Case study of a helical minibinder against a Campylobacter transposase

A tyrosine, part aromatic ring and part hydroxyl group, sat among leucines, isoleucines and charged side chains on a helical surface of the target, a transposase from Campylobacter or possibly one domain of it. The binder was a two-helix protein of 64 residues.

Target sequence: MVNLIKELEDIKVASEDEIFNLVCELIPQTKYILDNEKGMGKNLAIYLFPIFYYSKDKNYKEIISFLGLTPTIYESGTSVKKRTKIDKKGSNLVRKALFMSALSCVRFNPKFKDFYERLLSNGKPKKVALIAVCNKMIRHLKNKYFRYE

Starting binder sequence: MKKKEKIAKKAKKFMKKFRKKNEKLYEKAKKSDDKEVRLEFIFDIAEAQAEFSEEIDIFKKKLK

Here is the predicted structure of the unmutated complex.
Amino acid sequence: MVNLIKELEDIKVASEDEIFNLVCELIPQTKYILDNEKGMGKNLAIYLFPIFYYSKDKNYKEIISFLGLTPTIYESGTSVKKRTKIDKKGSNLVRKALFMSALSCVRFNPKFKDFYERLLSNGKPKKVALIAVCNKMIRHLKNKYFRYE
Amino acid sequence: MKKKEKIAKKAKKFMKKFRKKNEKLYEKAKKSDDKEVRLEFIFDIAEAQAEFSEEIDIFKKKLK
Repeated sequence: MVNLIKELEDIKVASEDEIFNLVCELIPQTKYILDNEKGMGKNLAIYLFPIFYYSKDKNYKEIISFLGLTPTIYESGTSVKKRTKIDKKGSNLVRKALFMSALSCVRFNPKFKDFYERLLSNGKPKKVALIAVCNKMIRHLKNKYFRYE
Repeated sequence: MKKKEKIAKKAKKFMKKFRKKNEKLYEKAKKSDDKEVRLEFIFDIAEAQAEFSEEIDIFKKKLK
């Protein structure tokens, strides 16, 4: 029993490390970003950073749109009109990783913490404020680390 | 002999299935010279990893 639980955990960790190494190989700035952005970790890098590289011709608003993170789409349902090579499952995984990273960023990253707290003080529901943090994270990452000039 | 032994058998079978699928995906990603194609395999690998991680957490809880 104990040996199997450890084996399961070891495989999980090793697999995450393999994916992360491949992401770092294809997107060299990955480690630099994680070192400089508190609250952002390997899971965010695995699921989100390939999106920025794959969609390098798109601005951050287009990326937000096809991930289904616009406030209008979120409030009125989940109808995503534009399709990319990312299917519905991939989009859900990216949103989950981004949301979990946003929870960490509002605790440990002063920029996102201050933004989140302002939204709460203005009466925004917590979930709405966290989605706004997700959008700000995409804008920040795209503009600072994934510019193509 | 217990319910936990049946769960352990299922967990071992699931690990083997994941390793085979993962090896195939990594082989495909490594064979391509096209960076865009390699990045698309990252989405497939990440999806397989997410499914594996969810099932692992379920097995861990049942085996404790």

That tyrosine was the target's Y47, and it lay against the binder's second helix, as did the target's L26, P50, I51 and Y53. The binder's first helix ran past the target's L4, E7, I11, S15 and E18. Every structure described here, and every gain, loss or lack of change in binding, was estimated by computation and not measured. A script chose the mutations, all in the binder, and each trial was compared with the best design so far, called the reference.

The first trial was M15G/R19D. In the starting binder, M15 lay against the target's L4, E7, L8 and I11, while R19 touched I11 and formed a salt bridge with E7. The predicted effect was negative, and the complex could not be modelled reliably. Glycine removes a hydrophobic side chain and aspartate would put a negative charge near E7, so either could have been responsible.

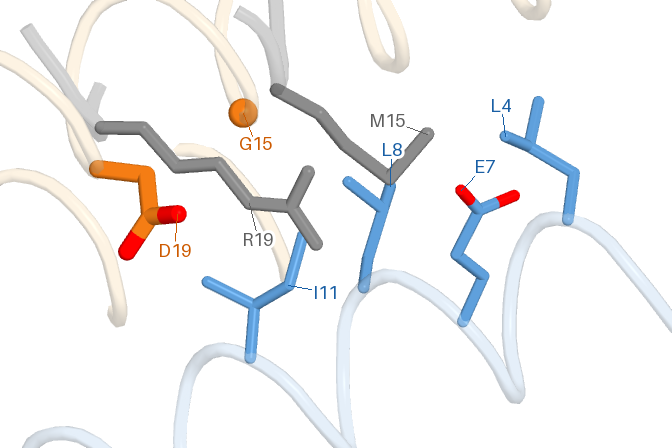
M15G/R19D beside the target's L4, E7, L8 and I11, with old side chains in gray, new ones in orange and target residues in blue. These views use one predicted model apiece and draw its polar contacts as dashes; a bond that most other predictions lack is treated as absent in the text.

F43T replaced a second-helix ring that rested on the target's P50, I51 and I86. This variant was predicted to bind more weakly. Threonine only grazed the target's P50 and Y54, and was probably too short to fill the hydrophobic space that phenylalanine had occupied.

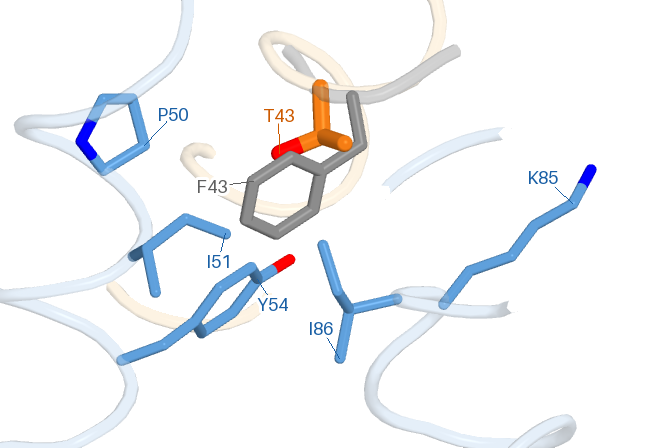
F43T with the target's P50, I51, Y54, K85 and I86.

K12R exchanged one positive side chain for another where the binder touched the target's L4. The predicted effect was neutral, and the reference stayed as it was. Arginine kept that contact and added a salt bridge to the target's E7. Exposed ion pairs often contribute little, because water already satisfies both partners.

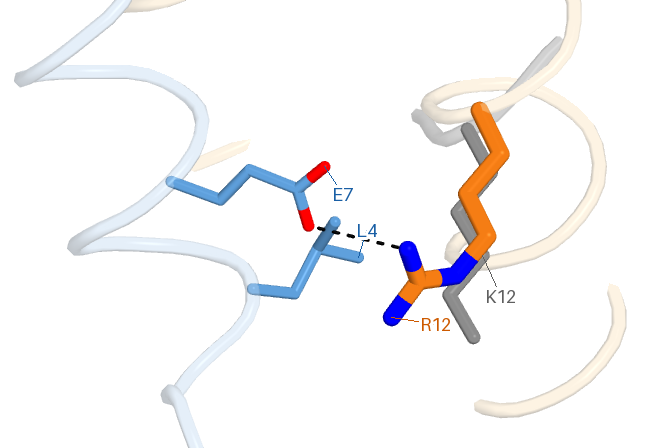
K12R with the target's L4 and E7.

L39D/L63D altered two leucines, the first in contact with the target's L26, P50 and Y53, the second with its L4 and I5. The result was a much poorer predicted binder, with no dependable placement on the target. Forcing carboxylates against nonpolar surfaces was the likely cost, although the share of each mutation was unknown.

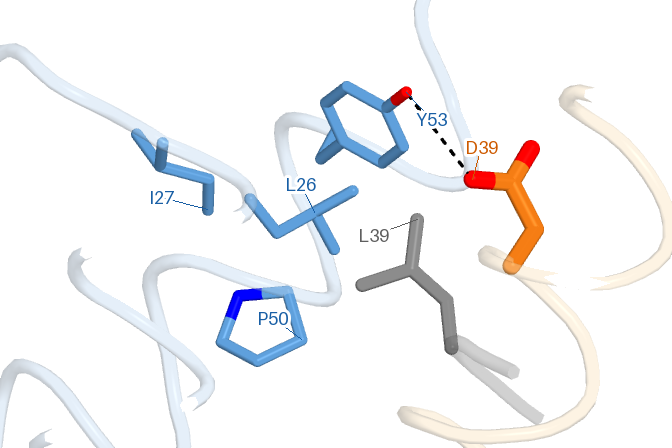
L39D with the target's L26, I27, P50 and Y53.

In A11Q/F52E, the original alanine only brushed the target's L4, whereas the phenylalanine leaned on its I11 and K12. The predicted effect was strongly negative, and the binding geometry became uncertain. Trading a ring for a charge beside I11 was a plausible cause, but a contribution from the glutamine could not be excluded.

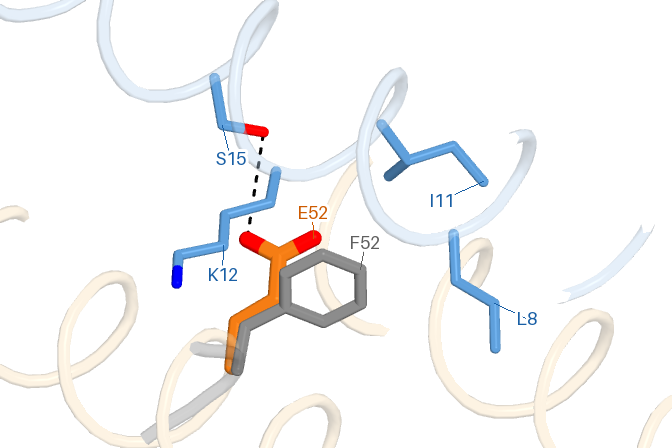
F52E with the target's L8, I11, K12 and S15.

E5I changed a glutamate near the binder's N terminus that made only glancing contact with the target's M1. The variant was a poorer predicted binder. Isoleucine found no lasting partner on the target, and the contacts did not explain the loss.

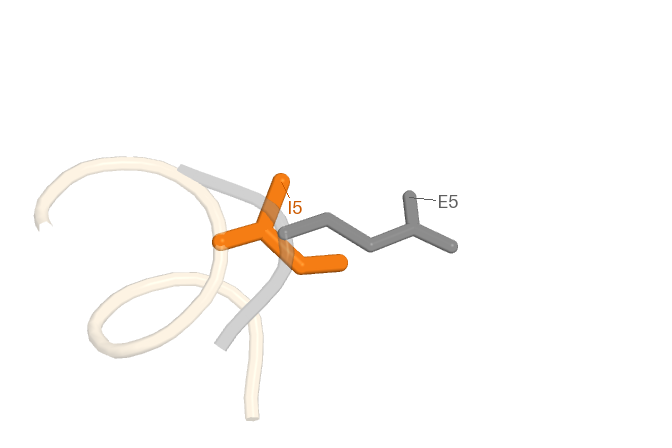
E5I, with no target residue close enough to be drawn.

K35W/K60W replaced two lysines of the second helix. K35 had touched the target's L26 and Y53 and hydrogen-bonded to the L26 backbone, while K60 had touched the target's I5 and formed a salt bridge with E9. The double mutant was predicted to bind far more weakly, and its position on the target was unresolved. Rigid, bulky indoles probably could not stand in for flexible chains with charged tips at one or both sites.

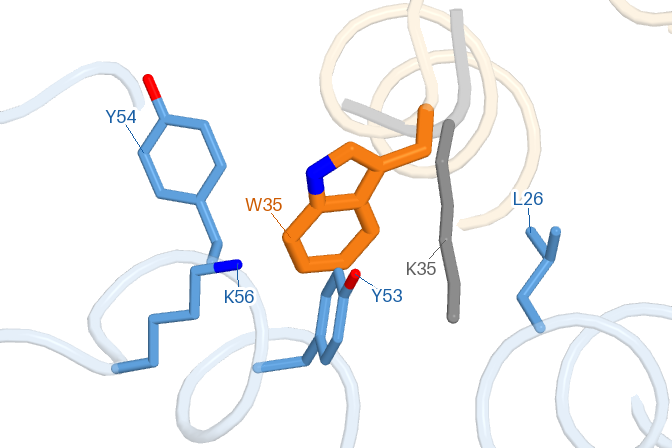
K35W, laid onto the earlier design's pose, with the target's L26, Y53, Y54 and K56.

M15H/L39M revisited the methionine next to the target's L4, E7, L8 and I11 and the leucine next to its L26, P50 and Y53. The predicted effect was negative. Histidine retained only L8 and I11, while the new methionine kept the leucine's partners and also reached the target's I27 and Y54. Reduced coverage at position 15 may have outweighed that extra reach, though neither mutation was tested alone.

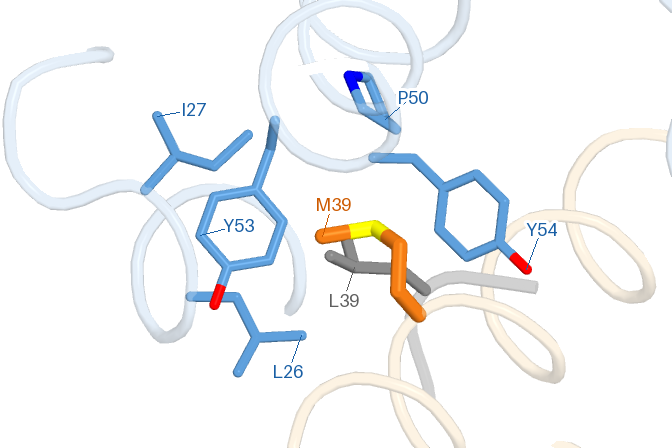
L39M with the target's L26, I27, P50, Y53 and Y54.

R38N/E47D involved two salt bridges. The binder's R38 paired with the target's E25 and touched L26, and its E47 paired with the target's K89, touched L93 and lay near the like-charged D87. A much poorer predicted binder resulted, for which no trustworthy complex emerged. Both replacements were shorter and may have fallen short of these partners, and asparagine also lacked the charge.

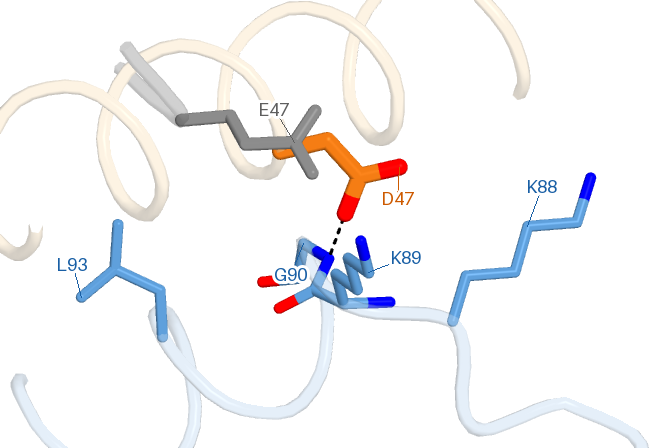
E47D with the target's K88, K89, G90 and L93.

K64V changed the binder's C-terminal residue, which had no consistent contact with the target. Predicted binding was essentially unchanged, and the mutation was not kept. Valine just skimmed the target's I5, presumably too lightly to matter at a loose chain end.

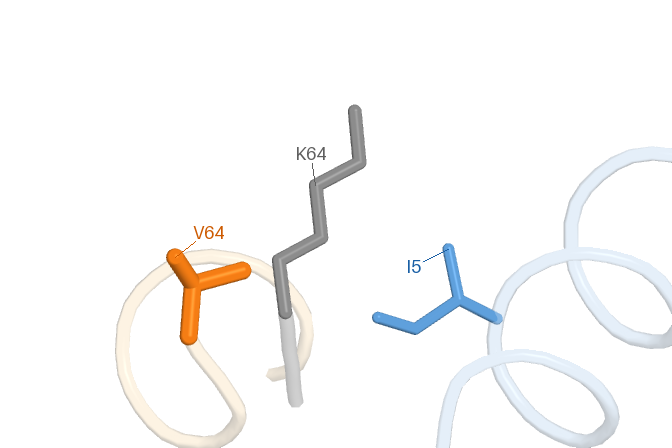
K64V with the target's I5.

F52Y added a hydroxyl to the ring lying against the target's I11 and K12. This variant was predicted to bind more tightly and became the reference. Tyrosine preserved both contacts and hydrogen-bonded to the backbone of the target's L8, and elsewhere the binder's N22 gained a hydrogen bond to the target's E18. The hydroxyl probably supplied a polar anchor without sacrificing the ring packing that glutamate could not provide.

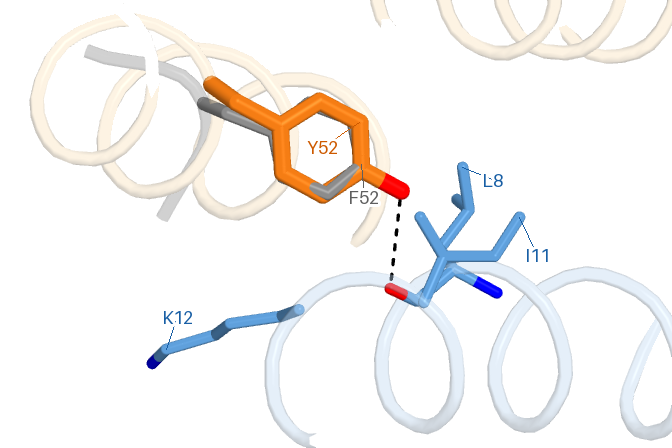
F52Y with the target's L8, I11 and K12.

F18T, made on this new reference, removed a first-helix ring that covered the target's I11 and S15. The predicted effect was strongly negative. Threonine made no persistent contact, the binder's N22 switched from the target's E18 to S15, and the binder's Y26 lost a hydrogen bond to the target's I19 backbone. A small, branched side chain apparently could not span the gap here.

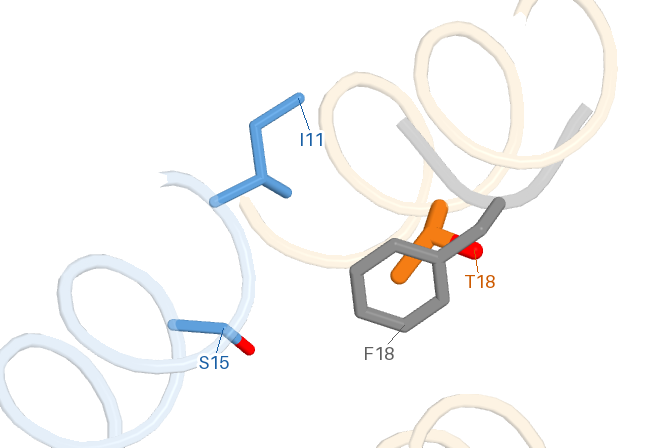
F18T with the target's I11 and S15.

Q49T shortened a glutamine that hydrogen-bonded to the target's S15 and touched E16 and I19. It gave a better predicted binder and was carried forward alongside F52Y. Threonine kept the hydrogen bond and nestled against S15 and I19, while the binder's A29 came into contact with the target's L22. The compact side chain may have let the helices settle closer, although other contacts were lost, including the Y26 hydrogen bond.

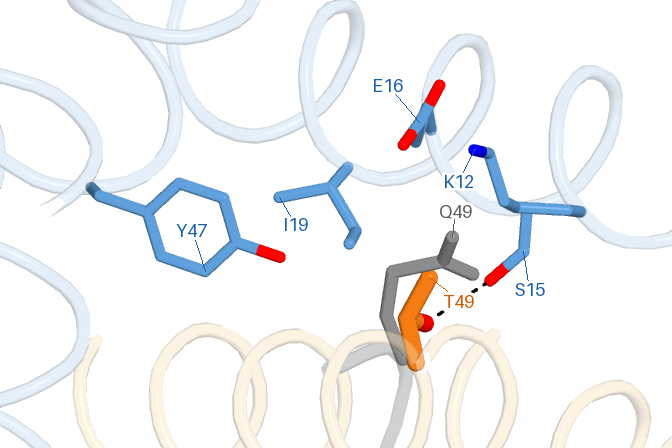
Q49T with the target's K12, S15, E16, I19 and Y47.

K12R/L39I combined changes at the lysine touching the target's L4 and at the leucine that now met its L26, P50, Y53 and Y54. The pair was predicted to bind more weakly. Arginine still touched L4, this time without a salt bridge, and isoleucine lost P50. Since K12R had been neutral on the starting design, L39I was the likelier cause.

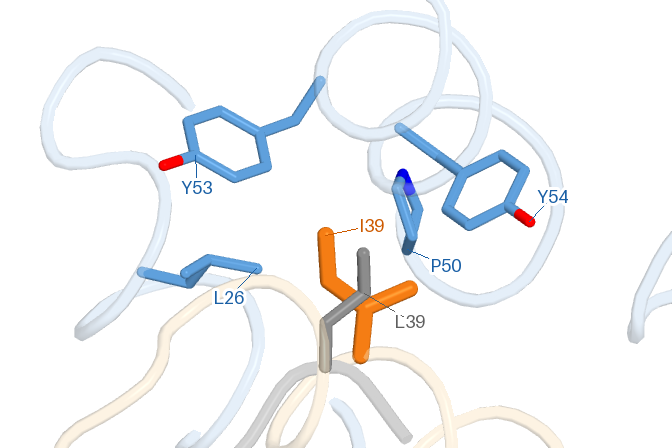
L39I with the target's L26, P50, Y53 and Y54.

M15R/F43M replaced the methionine against the target's E7, L8 and I11 and the phenylalanine against its P50, I51 and Y54. The predicted effect was negative and large. Arginine formed a salt bridge with E7 and still touched L8 and I11, while methionine kept P50 and reached the target's K85 but gave up I51 and Y54. The new ion pair evidently did not make up for the lost ring, for a charge placed beside nonpolar residues, or for both.

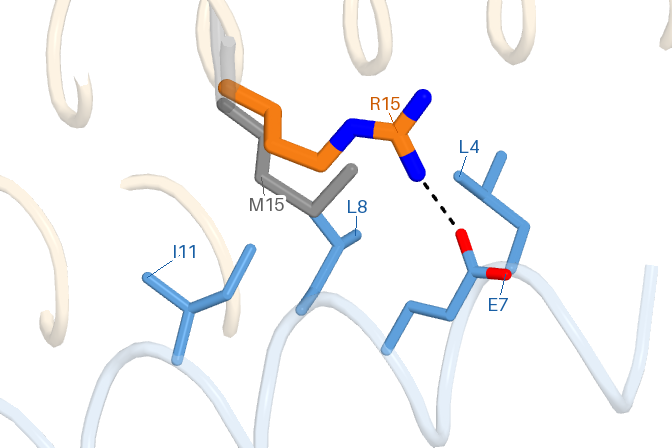
M15R with the target's L4, E7, L8 and I11.

F18H/N22H changed residues one helical turn apart. The phenylalanine had covered the target's I11 and S15, and the asparagine had hydrogen-bonded to S15. The variant was predicted to bind more tightly, and both mutations entered the reference. H18 took over the hydrogen bond to S15, while H22 lay against S15 and E18 of the target and hydrogen-bonded to E18. Elsewhere the binder's A50 gained a backbone hydrogen bond to Y47, and its T49 lost the bond to S15. Imidazole offers ring-sized reach, which threonine at 18 had lacked, together with polar atoms, and this probably suited the patch. Neither histidine could be credited alone.

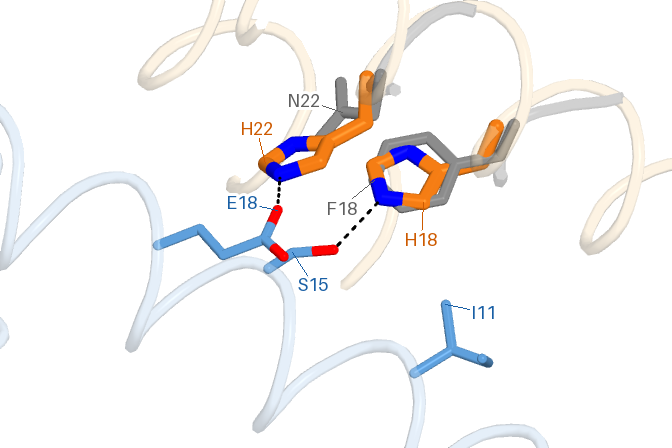
F18H/N22H with the target's I11, S15 and E18.

R19M replaced an arginine whose only contact in the current reference was with the target's I11. The variant was a far poorer predicted binder. Methionine still touched I11, but the binder's I42 lost the target's I19 and its A50 lost hold of Y47. Local contacts did not account for so large a drop. Positive charge near this acidic stretch of the target may have mattered, which would also fit the earlier result with aspartate.

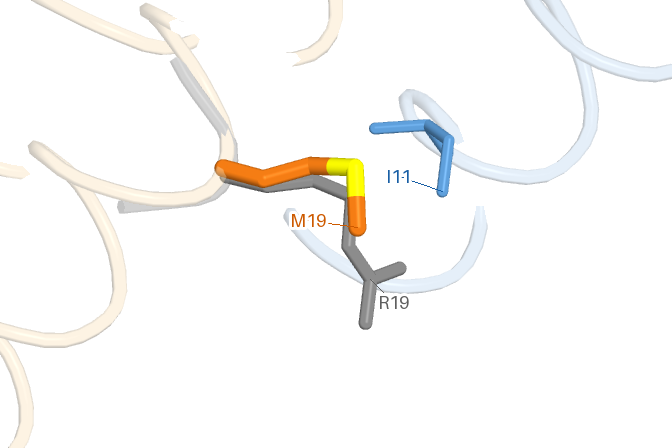
R19M with the target's I11.

L39I was then tried alone, at the leucine lying against the target's L26, P50, Y53 and Y54. Its predicted effect was negative. Isoleucine again missed P50, and the binder's neighboring I42 lost both P50 and I19 of the target. Branching closer to the backbone probably spoiled the fit, which supported the earlier suspicion about this mutation.

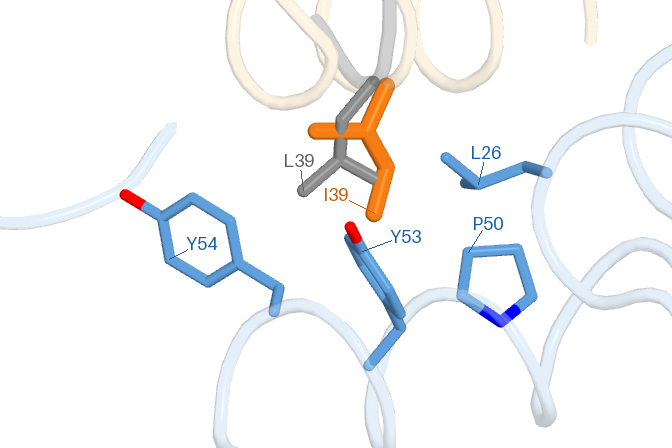
L39I with the target's L26, P50, Y53 and Y54.

The best design overall carried F18H/N22H/Q49T/F52Y. It was predicted to bind far more tightly than the starting design, and its interface was modelled with confidence.

Final binder sequence: MKKKEKIAKKAKKFMKKHRKKHEKLYEKAKKSDDKEVRLEFIFDIAEATAEYSEEIDIFKKKLK

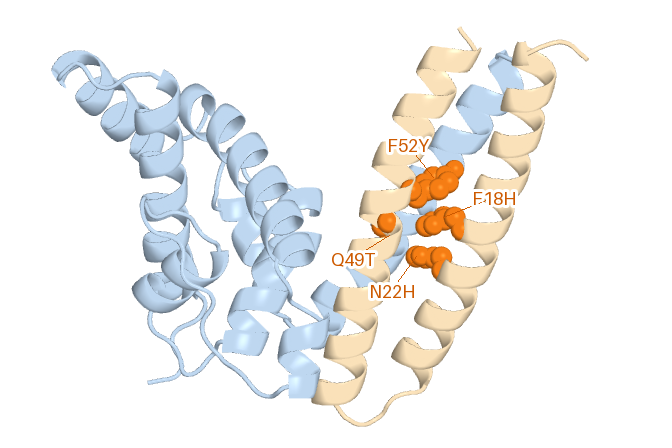
The whole final complex, with the target in pale blue, the binder in pale orange and the side chains that differ from the start as orange spheres.

Taken together, the predictions favored closely fitted hydrophobic side chains around the target's P50, with leucine at binder position 39 and phenylalanine at 43. Along the target's L8 and I11, they favored methionine at 15, although it was only varied alongside other mutations, arginine at 19, and tyrosine at 52, whose hydroxyl reached the backbone. Around the target's S15 and E18, they favored the pair of histidines at 18 and 22 and a compact threonine at 49. The target's Y47 was met by the binder's A46 and A50, which were never varied.

The predictions argued against threonine in place of the rings at 18 and 43, isoleucine at 39 or 5, and loss of the arginine at 19. Paired mutations gave less specific warnings against acids on nonpolar patches, tryptophans in place of the lysines at 35 and 60, and shorter side chains at 38 and 47. An added surface salt bridge or a light touch at the chain end brought no predicted gain, whereas the favored changes offered polar groups to the target while keeping side chains in close contact with it.